# Engineering an antibody Fv against a bacterial nucleotidyl transferase domain protein

The target is a bacterial polymerase nucleotidyl transferase domain-containing protein.

Target sequence: MIAQKSDKTGYTKPSQTENMLHLSTVPHQAIEAFCRKHHVRRLSLFGSAARGELRPESDVDVLVEFQAEARVGFLELSRMQRELTEIFHRPVDLVPRAGLKPAIREQILEEEVVLYAA

Starting Fv, numbered sequentially along each chain: VH: EVQLVESGGGLVQPGGSLRLSCAASGFTFGNYSMNWVRQAPGKGLEWVGEIEVFNKVETTHYAESVKGRFTISRDDSKNSLYLQMNSLKTEDTAVYYCARLEAPTGDDDDDYYGLAPWGQGTTVTVSS VL: DIVMTQTPLSLSVTPGQPASISCKSSQSLLSSFGISYLNWVLQKPGQSPQRLIYEASNRASGVPDRFSGSGSGTDFTLKISRVEAEDVGVYYCMQVYITQTFGQGTKLEIK

Co-folded model of the target and the binder:
């Protein structure tokens, strides 16, 4: 059992020896704050992170759905991706649900692991 | 050095078609969203459309004045952006620029730059 | 679609005098990051457009400090503290919040 040590910021980093993303080490307070700040309806993991197969140097695939169905522009998404990279302490590939191609949408939605839902 | 060079402009009759190209060099083309902007003689800049690339997701958006008639595409293996123009009208007469959407990336992520660089433009004349 | 409206559309200025250009957007350009996605672009005679101001108030590299941008949300201003001959051209505000749209342009001339 890996003991988590929290401070007043409310999240911890994964163990350096494992360098794997686990659901128990996801900084849920920071994720919730991010989602409220940016009007996110749903934030989830997909790909290797969702399957528990994330390699140490791989990017984390994150799916985002915004409230009100408004399109969010490229520059705004780029800033959000940078913020999430700091939260996860690893590179994040942020993908808006509205931008998913139909061919892969069902597969991604079947495997997703929800981190936040409004 | 970052460069964008447009080509394929010319004289075409109303109802005709024309394909513009934009050759890119000096940057990793496949990672950037790209735009077409036009300027009719003596007029201001008008955004035509874009092809956005964000984390392997590619989408296109068009101004209402060209939607359904123009198609933006890219070939990352050739570092090239394209604008297929169909059902051309005299009001489509303009200089056409390609422009890269410069965004905060890399180590210094605090800056947004907008559209930079711009090509030198290629002229399309739609006339009887 | 976001509509950008500039005033004035034409401005004739004596060298050394200030100039001011207003830009209004049909909807807020203010992000949840507190950033207004408003750029100013200059097209000098016979040249391609080039960036001047980004995020409403930040000068692009190489832009003289006599240029300043201000405003947030829907109302923006570009000021030139002392107009010089090299400043002639057409100034555009441009939103980059959702796609890109331009104002009509303001032609700056020296009288």
């Amino acid at each position: 059992m890996i003991a988590q040590k929290s401070d007043k910021t409310g999240y911890t980093k994964p163990s350096q020896t494992e360098n794997m993303l686990h659901l128990s080490t996801v900084p849920h307070q920071a994720i919730e704050a991010f989602c409220r700040k940016h009007h996110v309806r749903r934030l989830s993991l997909f790909g290797s992170a969702a399957r528990g197969e994330l390699r140490p140097e791989s990017d984390v695939d994150v799916l985002v759905e915004f409230q009100a169905e408004a399109r969010v522009g490229f520059l705004e998404l780029s800033r959000m991706q940078r913020e999430l990279t700091e939260i996860f302490h690893r590179p994040v590939d942020l993908v808006p649900r509205a931008g998913l191609k139909p061919a892969i949408r069902e597969q991604i939605l079947e495997e997703e692991v929800v981190l936040y839902a409004a | 050095e970052v460069q964008l060079v447009e080509s394929g402009g010319g004289l075409v009759q109303p109802g005709g078609s024309l394909r513009l190209s934009c050759a890119a060099s000096g940057f990793t083309f496949g990672n950037y969203s790209m735009n077409w902007v036009r300027q009719a003689p003596g007029k201001g800049l008008e955004w035509v459309g874009e092809i956005e690339v964000f984390n392997k997701v590619e989408t296109t958006h068009y101004a209402e004045s060209v939607k359904g008639r123009f198609t933006i595409s890219r070939d990352d293996s050739k570092n090239s952006l394209y604008l297929q123009m169909n059902s051309l009208k005299t009001e489509d007469t303009a200089v056409y620029y390609c422009a890269r959407l410069e965004a905060p990336t890399g180590d210094d992520d605090d800056d947004y730059y907008g559209l930079a660089p711009w090509g030198q433009g290629t002229t399309v004349t739609v006339s009887s | 679609d976001i509509v950008m409206t500039q005033t004035p559309l034409s401005l004739s200025v004596t060298p050394g005098q200030p100039a001011s250009i207003s830009c209004k957007s049909s909807q807020s350009l203010l992000s949840s990051f507190g950033i207004s996605y408003l750029n100013w672009v200059l097209q000098k005679p016979g040249q391609s457009p080039q960036r001047l101001i980004y995020e409403a108030s930040n000068r692009a590299s190489g832009v003289p400090d006599r240029f300043s941008g201000s405003g947030s949300g829907t109302d923006f201003t570009l000021k030139i503290s002392r107009v010089e001959a090299e400043d002639v051209g057409v100034y555009y505000c441009m939103q980059v919040y959702i796609t890109q749209t331009f104002g009509q342009g303001t032609k700056l001339e020296i009288k």

Every structure and change in binding described here is a computed prediction, not a measurement.

1. Light-chain Phe33Asp replaces a CDR-L1 ring that rests against target His38, Glu76, Arg79 and Met80. Given this replacement, the antibody is predicted to bind far worse. No reliable pose emerges, perhaps because a short carboxylate cannot cover the same surface and is repelled by target Glu76. The starting sequence remains the working design.

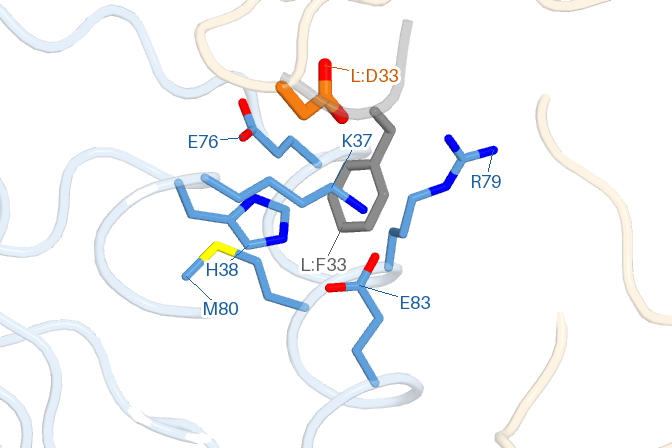
Light-chain Phe33Asp, with the old side chain in gray, the new in orange, and target residues including His38, Glu76, Arg79 and Met80 in blue. Dashes in these pictures mark polar contacts in a single prediction; a bond that most other predictions lack is treated as absent in the text.

2. Heavy-chain Phe54Met alters a CDR-H2 residue that touches target Phe74, Leu77, Ser78, Gln81 and Leu94. It is predicted to render the antibody stickier toward the target. Methionine retains only target Phe74, Leu77 and Gln81, and light-chain Ile98 eases away from target Arg71. These losses do not explain the gain, though a flexible hydrophobic chain may fit more comfortably than a rigid ring. This variant becomes the working design.

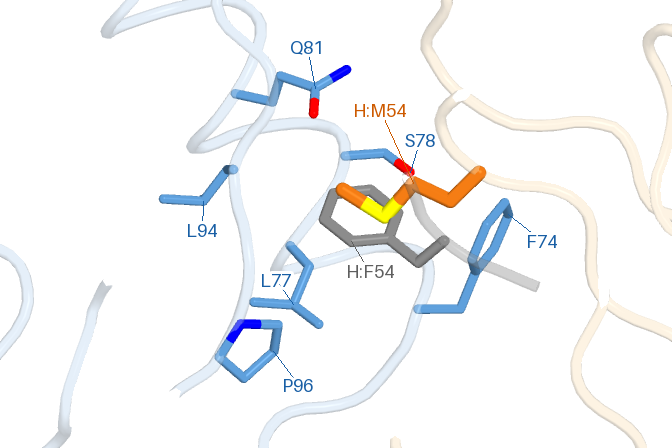
Heavy-chain Phe54Met beside target Phe74, Leu77, Ser78, Gln81 and Leu94.

3. Light-chain Phe33Asp is paired with light-chain Ile98Pro in CDR-L3. The phenylalanine covers target His38, Glu76, Arg79 and Met80, while the isoleucine grazes target Arg71 and Gly73. With both replacements, the antibody is predicted to grip far worse, and it cannot be placed with confidence. The aspartate could suffice to explain this, so the effect of proline is unknown. Neither is kept.

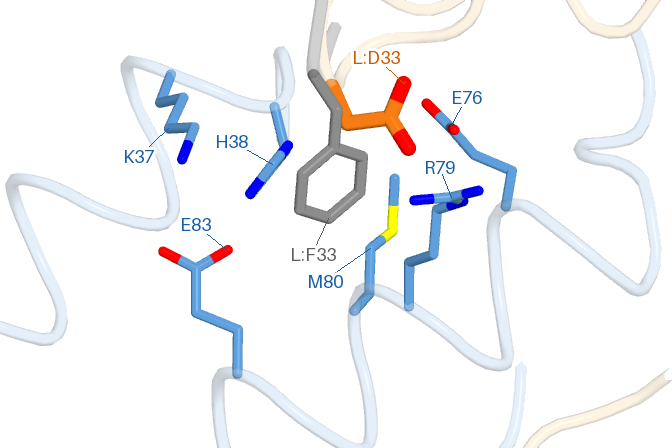
Light-chain Phe33Asp, overlaid on the earlier pose, near target His38, Glu76, Arg79 and Met80.

4. Heavy-chain Met54Asp puts a charge where methionine meets target Phe74, Leu77 and Gln81. Here, computed binding gets much worse. There is no dependable pose, but burying a carboxylate against this largely nonpolar patch would probably be costly. Methionine stays.

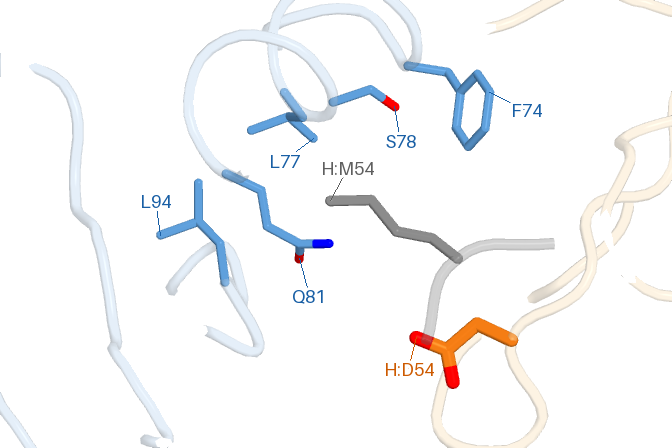
Heavy-chain Met54Asp, overlaid on the earlier pose, near target Phe74, Leu77 and Gln81.

5. Light-chain Phe33Asp is now made alone in the working design, again removing the ring from target His38, Glu76, Arg79 and Met80. The predicted result is a large impairment. In a shifted pose, the aspartate touches target Glu76 and makes a backbone hydrogen bond to it, bringing like charges together. Neighboring light-chain Ser32 loses its hydrogen bonds to target His38 and Glu76, suggesting that the disturbance spreads along the loop. The variant is dropped.

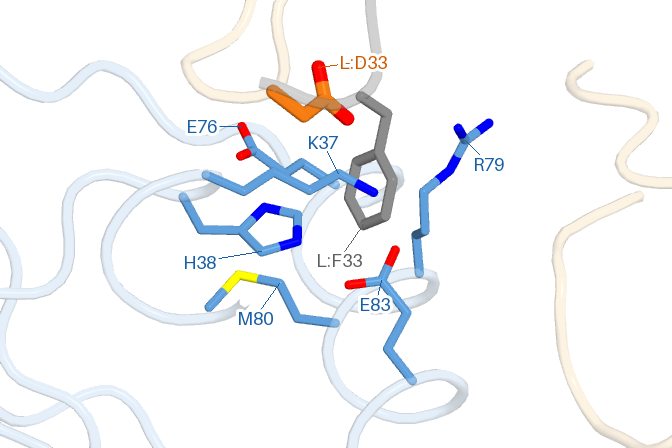
Light-chain Phe33Asp with target His38, Glu76, Arg79 and Met80.

6. Heavy-chain Met54Phe is combined with heavy-chain Pro104Tyr in CDR-H3. The methionine contacts target Phe74, Leu77 and Gln81, and the proline lies against target Arg79. Given this pair, the antibody is predicted to bind worse. Phenylalanine recovers its original contacts, while tyrosine meets target Arg82 instead of Arg79. Undoing variant 2 plausibly contributes, but the tyrosine's share cannot be separated. The working design is unchanged.

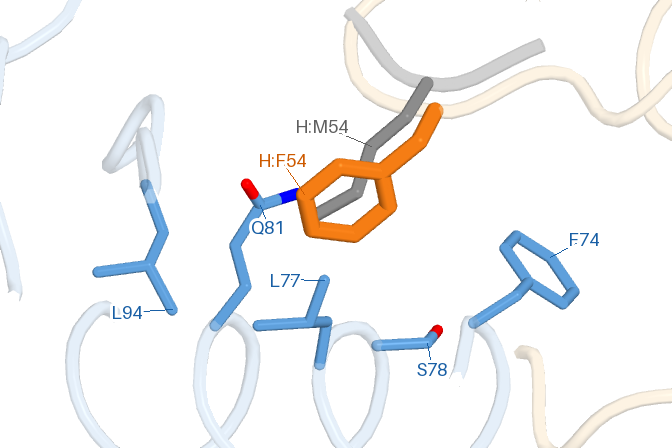
Heavy-chain Met54Phe among target Phe74, Leu77, Ser78, Gln81 and Leu94.

7. Light-chain Ser31Ile enlarges a CDR-L1 residue that only brushes target Glu76. In the prediction, it makes the antibody far less sticky. No trustworthy pose shows why, although a branched, nonpolar side chain may be poorly accommodated beside this charged surface. Serine is retained.

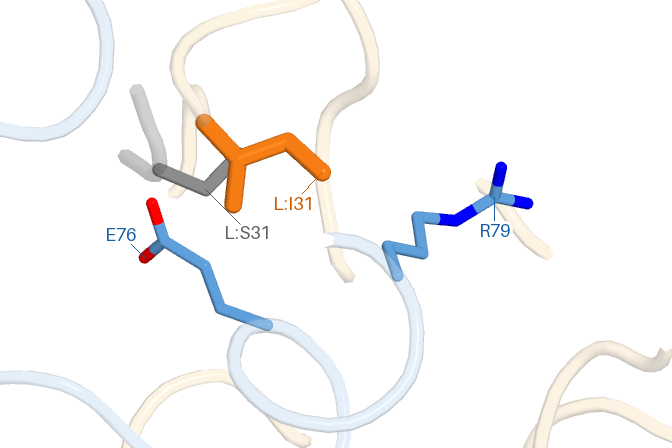
Light-chain Ser31Ile near target Glu76 and Arg79.

8. Light-chain Tyr37Phe removes the hydroxyl from a CDR-L1 residue that lies against target Leu75 and Glu76 and hydrogen-bonds to Glu76 and Arg79. With this replacement, the expected grip is weaker. The ring contacts survive, but the hydrogen bonds vanish, as does the salt bridge from light-chain Glu55 to target Arg79. New contacts, including a bridge from heavy-chain Asp111 to that arginine, apparently do not compensate. The position seems to prefer a polar group, and tyrosine stays.

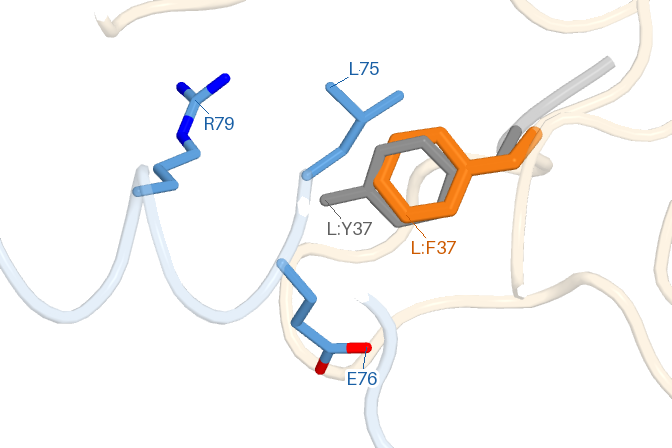
Light-chain Tyr37Phe beside target Leu75, Glu76 and Arg79.

9. Light-chain Phe33Glu substitutes a longer acid for the ring on target His38, Glu76, Arg79 and Met80. In this case, predicted binding gets worse. Glutamate gives up those contacts and forms a salt bridge with target Lys37, while lying near the like charge of target Glu83. That bridge may explain why the penalty is smaller than with aspartate. The replacement is not adopted.

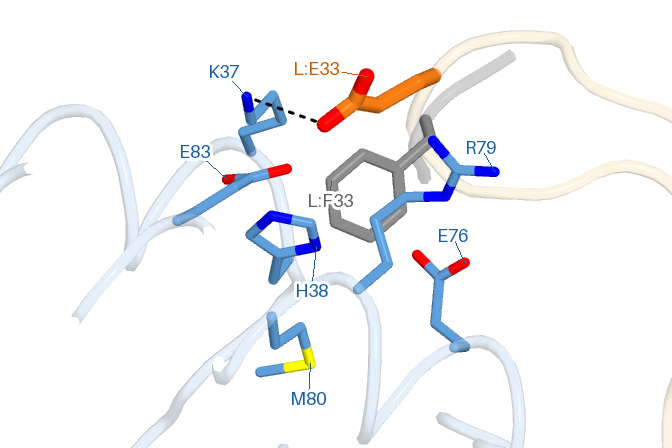
Light-chain Phe33Glu with target Lys37, His38, Glu76, Arg79 and Glu83.

10. Heavy-chain Met54Phe and Asn55Arg change adjacent CDR-H2 residues. Methionine touches target Phe74, Leu77 and Gln81; asparagine hydrogen-bonds to target Gln81 and rests on Asp93. The computed outcome is a severe impairment, with no convincing pose. The loss exceeds what restoring phenylalanine would suggest, so arginine may be too bulky for the asparagine's site. Both are discarded.

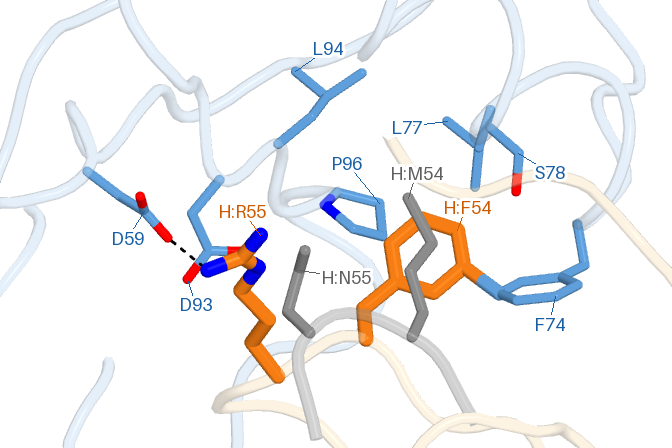
Heavy-chain Met54Phe and Asn55Arg near target Phe74, Leu77, Asp93 and Leu94.

11. Light-chain Phe33Arg and Glu55Arg replace the ring on target His38, Glu76, Arg79 and Met80 and the CDR-L2 acid that pairs with target Arg79. Given both, the antibody is expected to bind far worse. Its placement is uncertain. Added positive charges could repel target Arg79, but neither replacement can be blamed individually, and neither is carried forward.

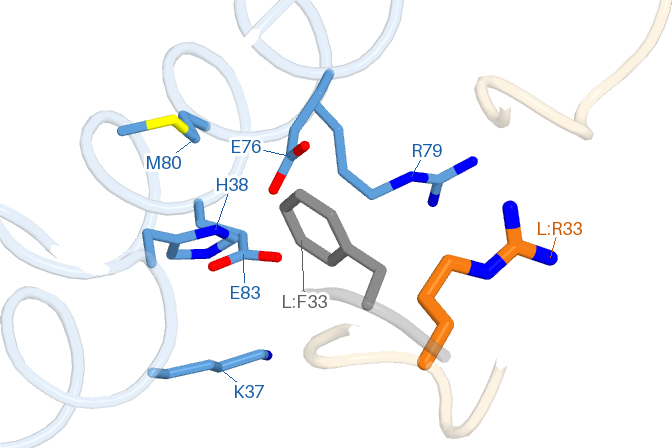
Light-chain Phe33Arg beside target His38, Glu76, Arg79 and Met80.

12. Heavy-chain Thr105Tyr, in CDR-H3, accompanies light-chain Ser31Asp. The threonine just reaches target Arg82, and the serine skims target Glu76. As modelled, the pair renders the antibody stickier. Tyrosine still only grazes target Arg82, while aspartate settles against target Glu76 despite their like charges. Light-chain Ile98 regains target Arg71, but light-chain Tyr37 loses target Glu76 and heavy-chain Ala103 loses target Phe74. These contacts offer no clear explanation, and neither replacement earns sole credit. Both enter the working design.

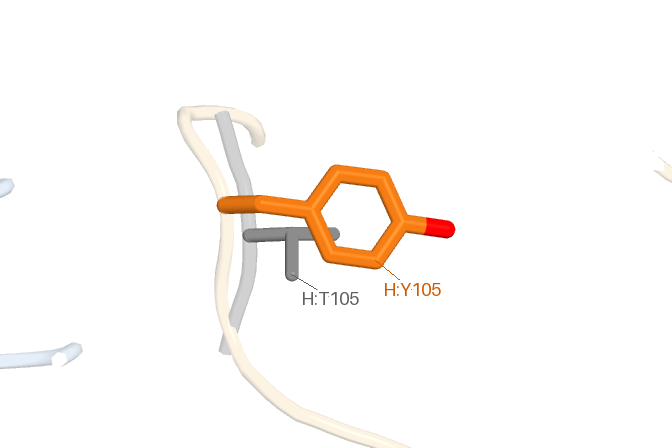
Heavy-chain Thr105Tyr, with no target residue near enough to be drawn.

13. Light-chain Tyr37Lys and Tyr97Arg replace a ring touching target Leu75 and a CDR-L3 residue that hydrogen-bonds to the backbone of target Arg71. With these replacements, the antibody is expected to grip far worse. No secure pose is found. Repulsion from target Arg79 and Arg71 is a plausible cause, though the two effects cannot be disentangled. Both tyrosines remain.

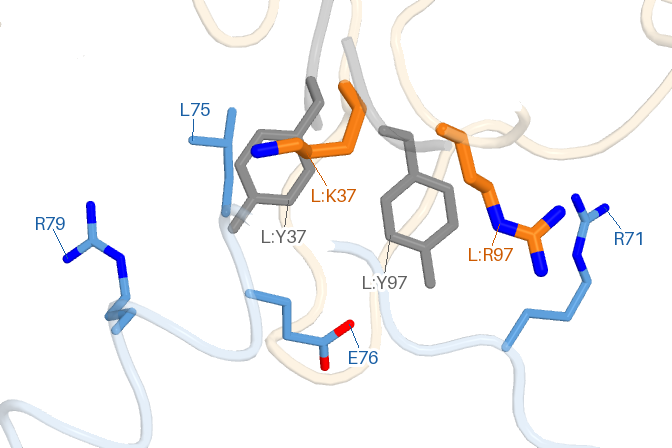
Light-chain Tyr37Lys and Tyr97Arg, overlaid on the earlier pose, with target Arg71, Leu75, Glu76 and Arg79.

14. Heavy-chain Asp109Gln neutralizes a CDR-H3 residue with no persistent target contact. As for predicted binding, it stays about where it was. Glutamine finds no lasting partner either, which probably explains the indifference. The working design keeps aspartate.

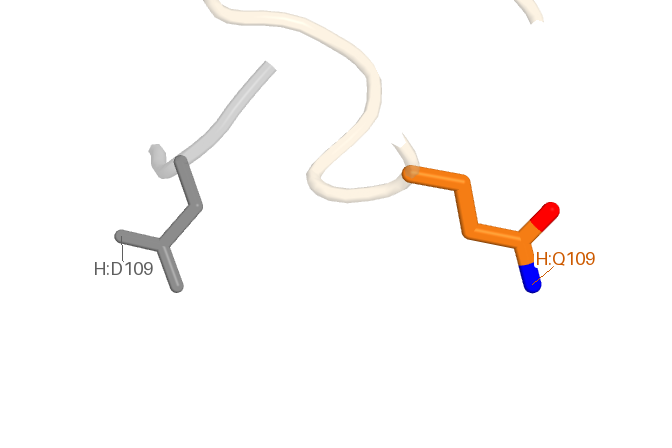
Heavy-chain Asp109Gln, with the old antibody overlaid on the new pose and no target residue near enough to be drawn.

15. Light-chain Tyr37Asp replaces a ring that now contacts only target Leu75. The predicted result is an improvement. Aspartate preserves that contact and adds a salt bridge to target Arg79. Elsewhere, heavy-chain Val57 gains target Val95 and Gly99, heavy-chain Met54 trades target Gln81 for Ser78, and light-chain Phe33 loses target Lys37. Pairing with the arginine likely helps, since neither phenylalanine nor lysine can offer it here. This replacement is kept.

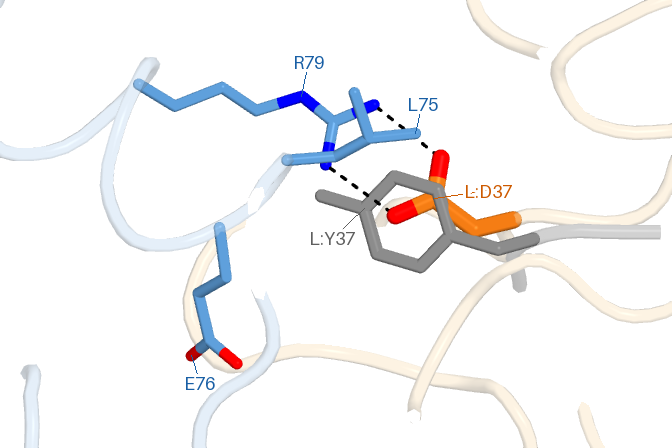
Light-chain Tyr37Asp beside target Leu75, Glu76 and Arg79.

The best design overall is variant 15, which carries heavy-chain Phe54Met and Thr105Tyr with light-chain Ser31Asp and Tyr37Asp. It is predicted to bind far better than the starting Fv, and its interface is modelled with confidence.

Final sequence: VH: EVQLVESGGGLVQPGGSLRLSCAASGFTFGNYSMNWVRQAPGKGLEWVGEIEVMNKVETTHYAESVKGRFTISRDDSKNSLYLQMNSLKTEDTAVYYCARLEAPYGDDDDDYYGLAPWGQGTTVTVSS VL: DIVMTQTPLSLSVTPGQPASISCKSSQSLLDSFGISDLNWVLQKPGQSPQRLIYEASNRASGVPDRFSGSGSGTDFTLKISRVEAEDVGVYYCMQVYITQTFGQGTKLEIK

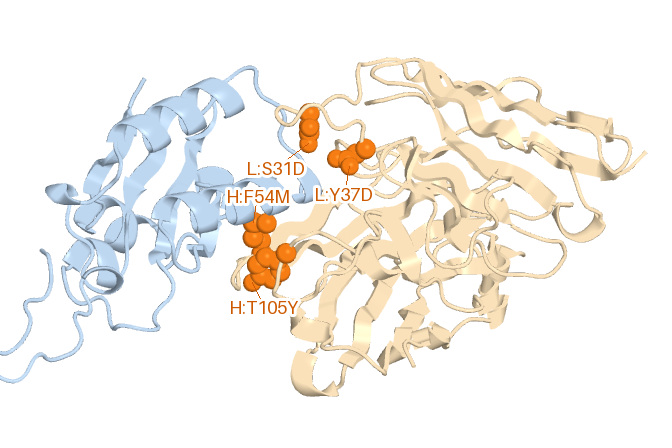
The final complex, with the target in pale blue, the antibody in pale orange, and side chains that differ from the start as orange spheres.

Against this target, the predictions favor acidic partners for Arg79 alongside hydrophobic cover for the helix that bears it. Light-chain Asp31, Asp37 and Glu55 all form salt bridges with that arginine. Acid is not welcome everywhere, however: light-chain position 33 does best with phenylalanine, which spans target His38, Glu76, Arg79, Met80 and Glu83. Heavy-chain position 54 favors flexible, nonpolar methionine against target Phe74 and Leu77.

Heavy-chain Leu101 and light-chain Val96 cover target Leu75, and light-chain Ile98 rests on target Arg71 and Val72. Small polar residues supply hydrogen bonds, heavy-chain Asn55 to target Gln81 and the Leu94 backbone, and light-chain Ser32 to target His38 and Glu76. None of these supporting positions is tested alone.

The predictions argue against acids at light-chain 33, aspartate at heavy-chain 54, isoleucine at light-chain 31 and a purely nonpolar ring at light-chain 37. On the evidence of paired replacements only, they also disfavor arginine at heavy-chain 55 and added positive charge near target Arg71 and Arg79.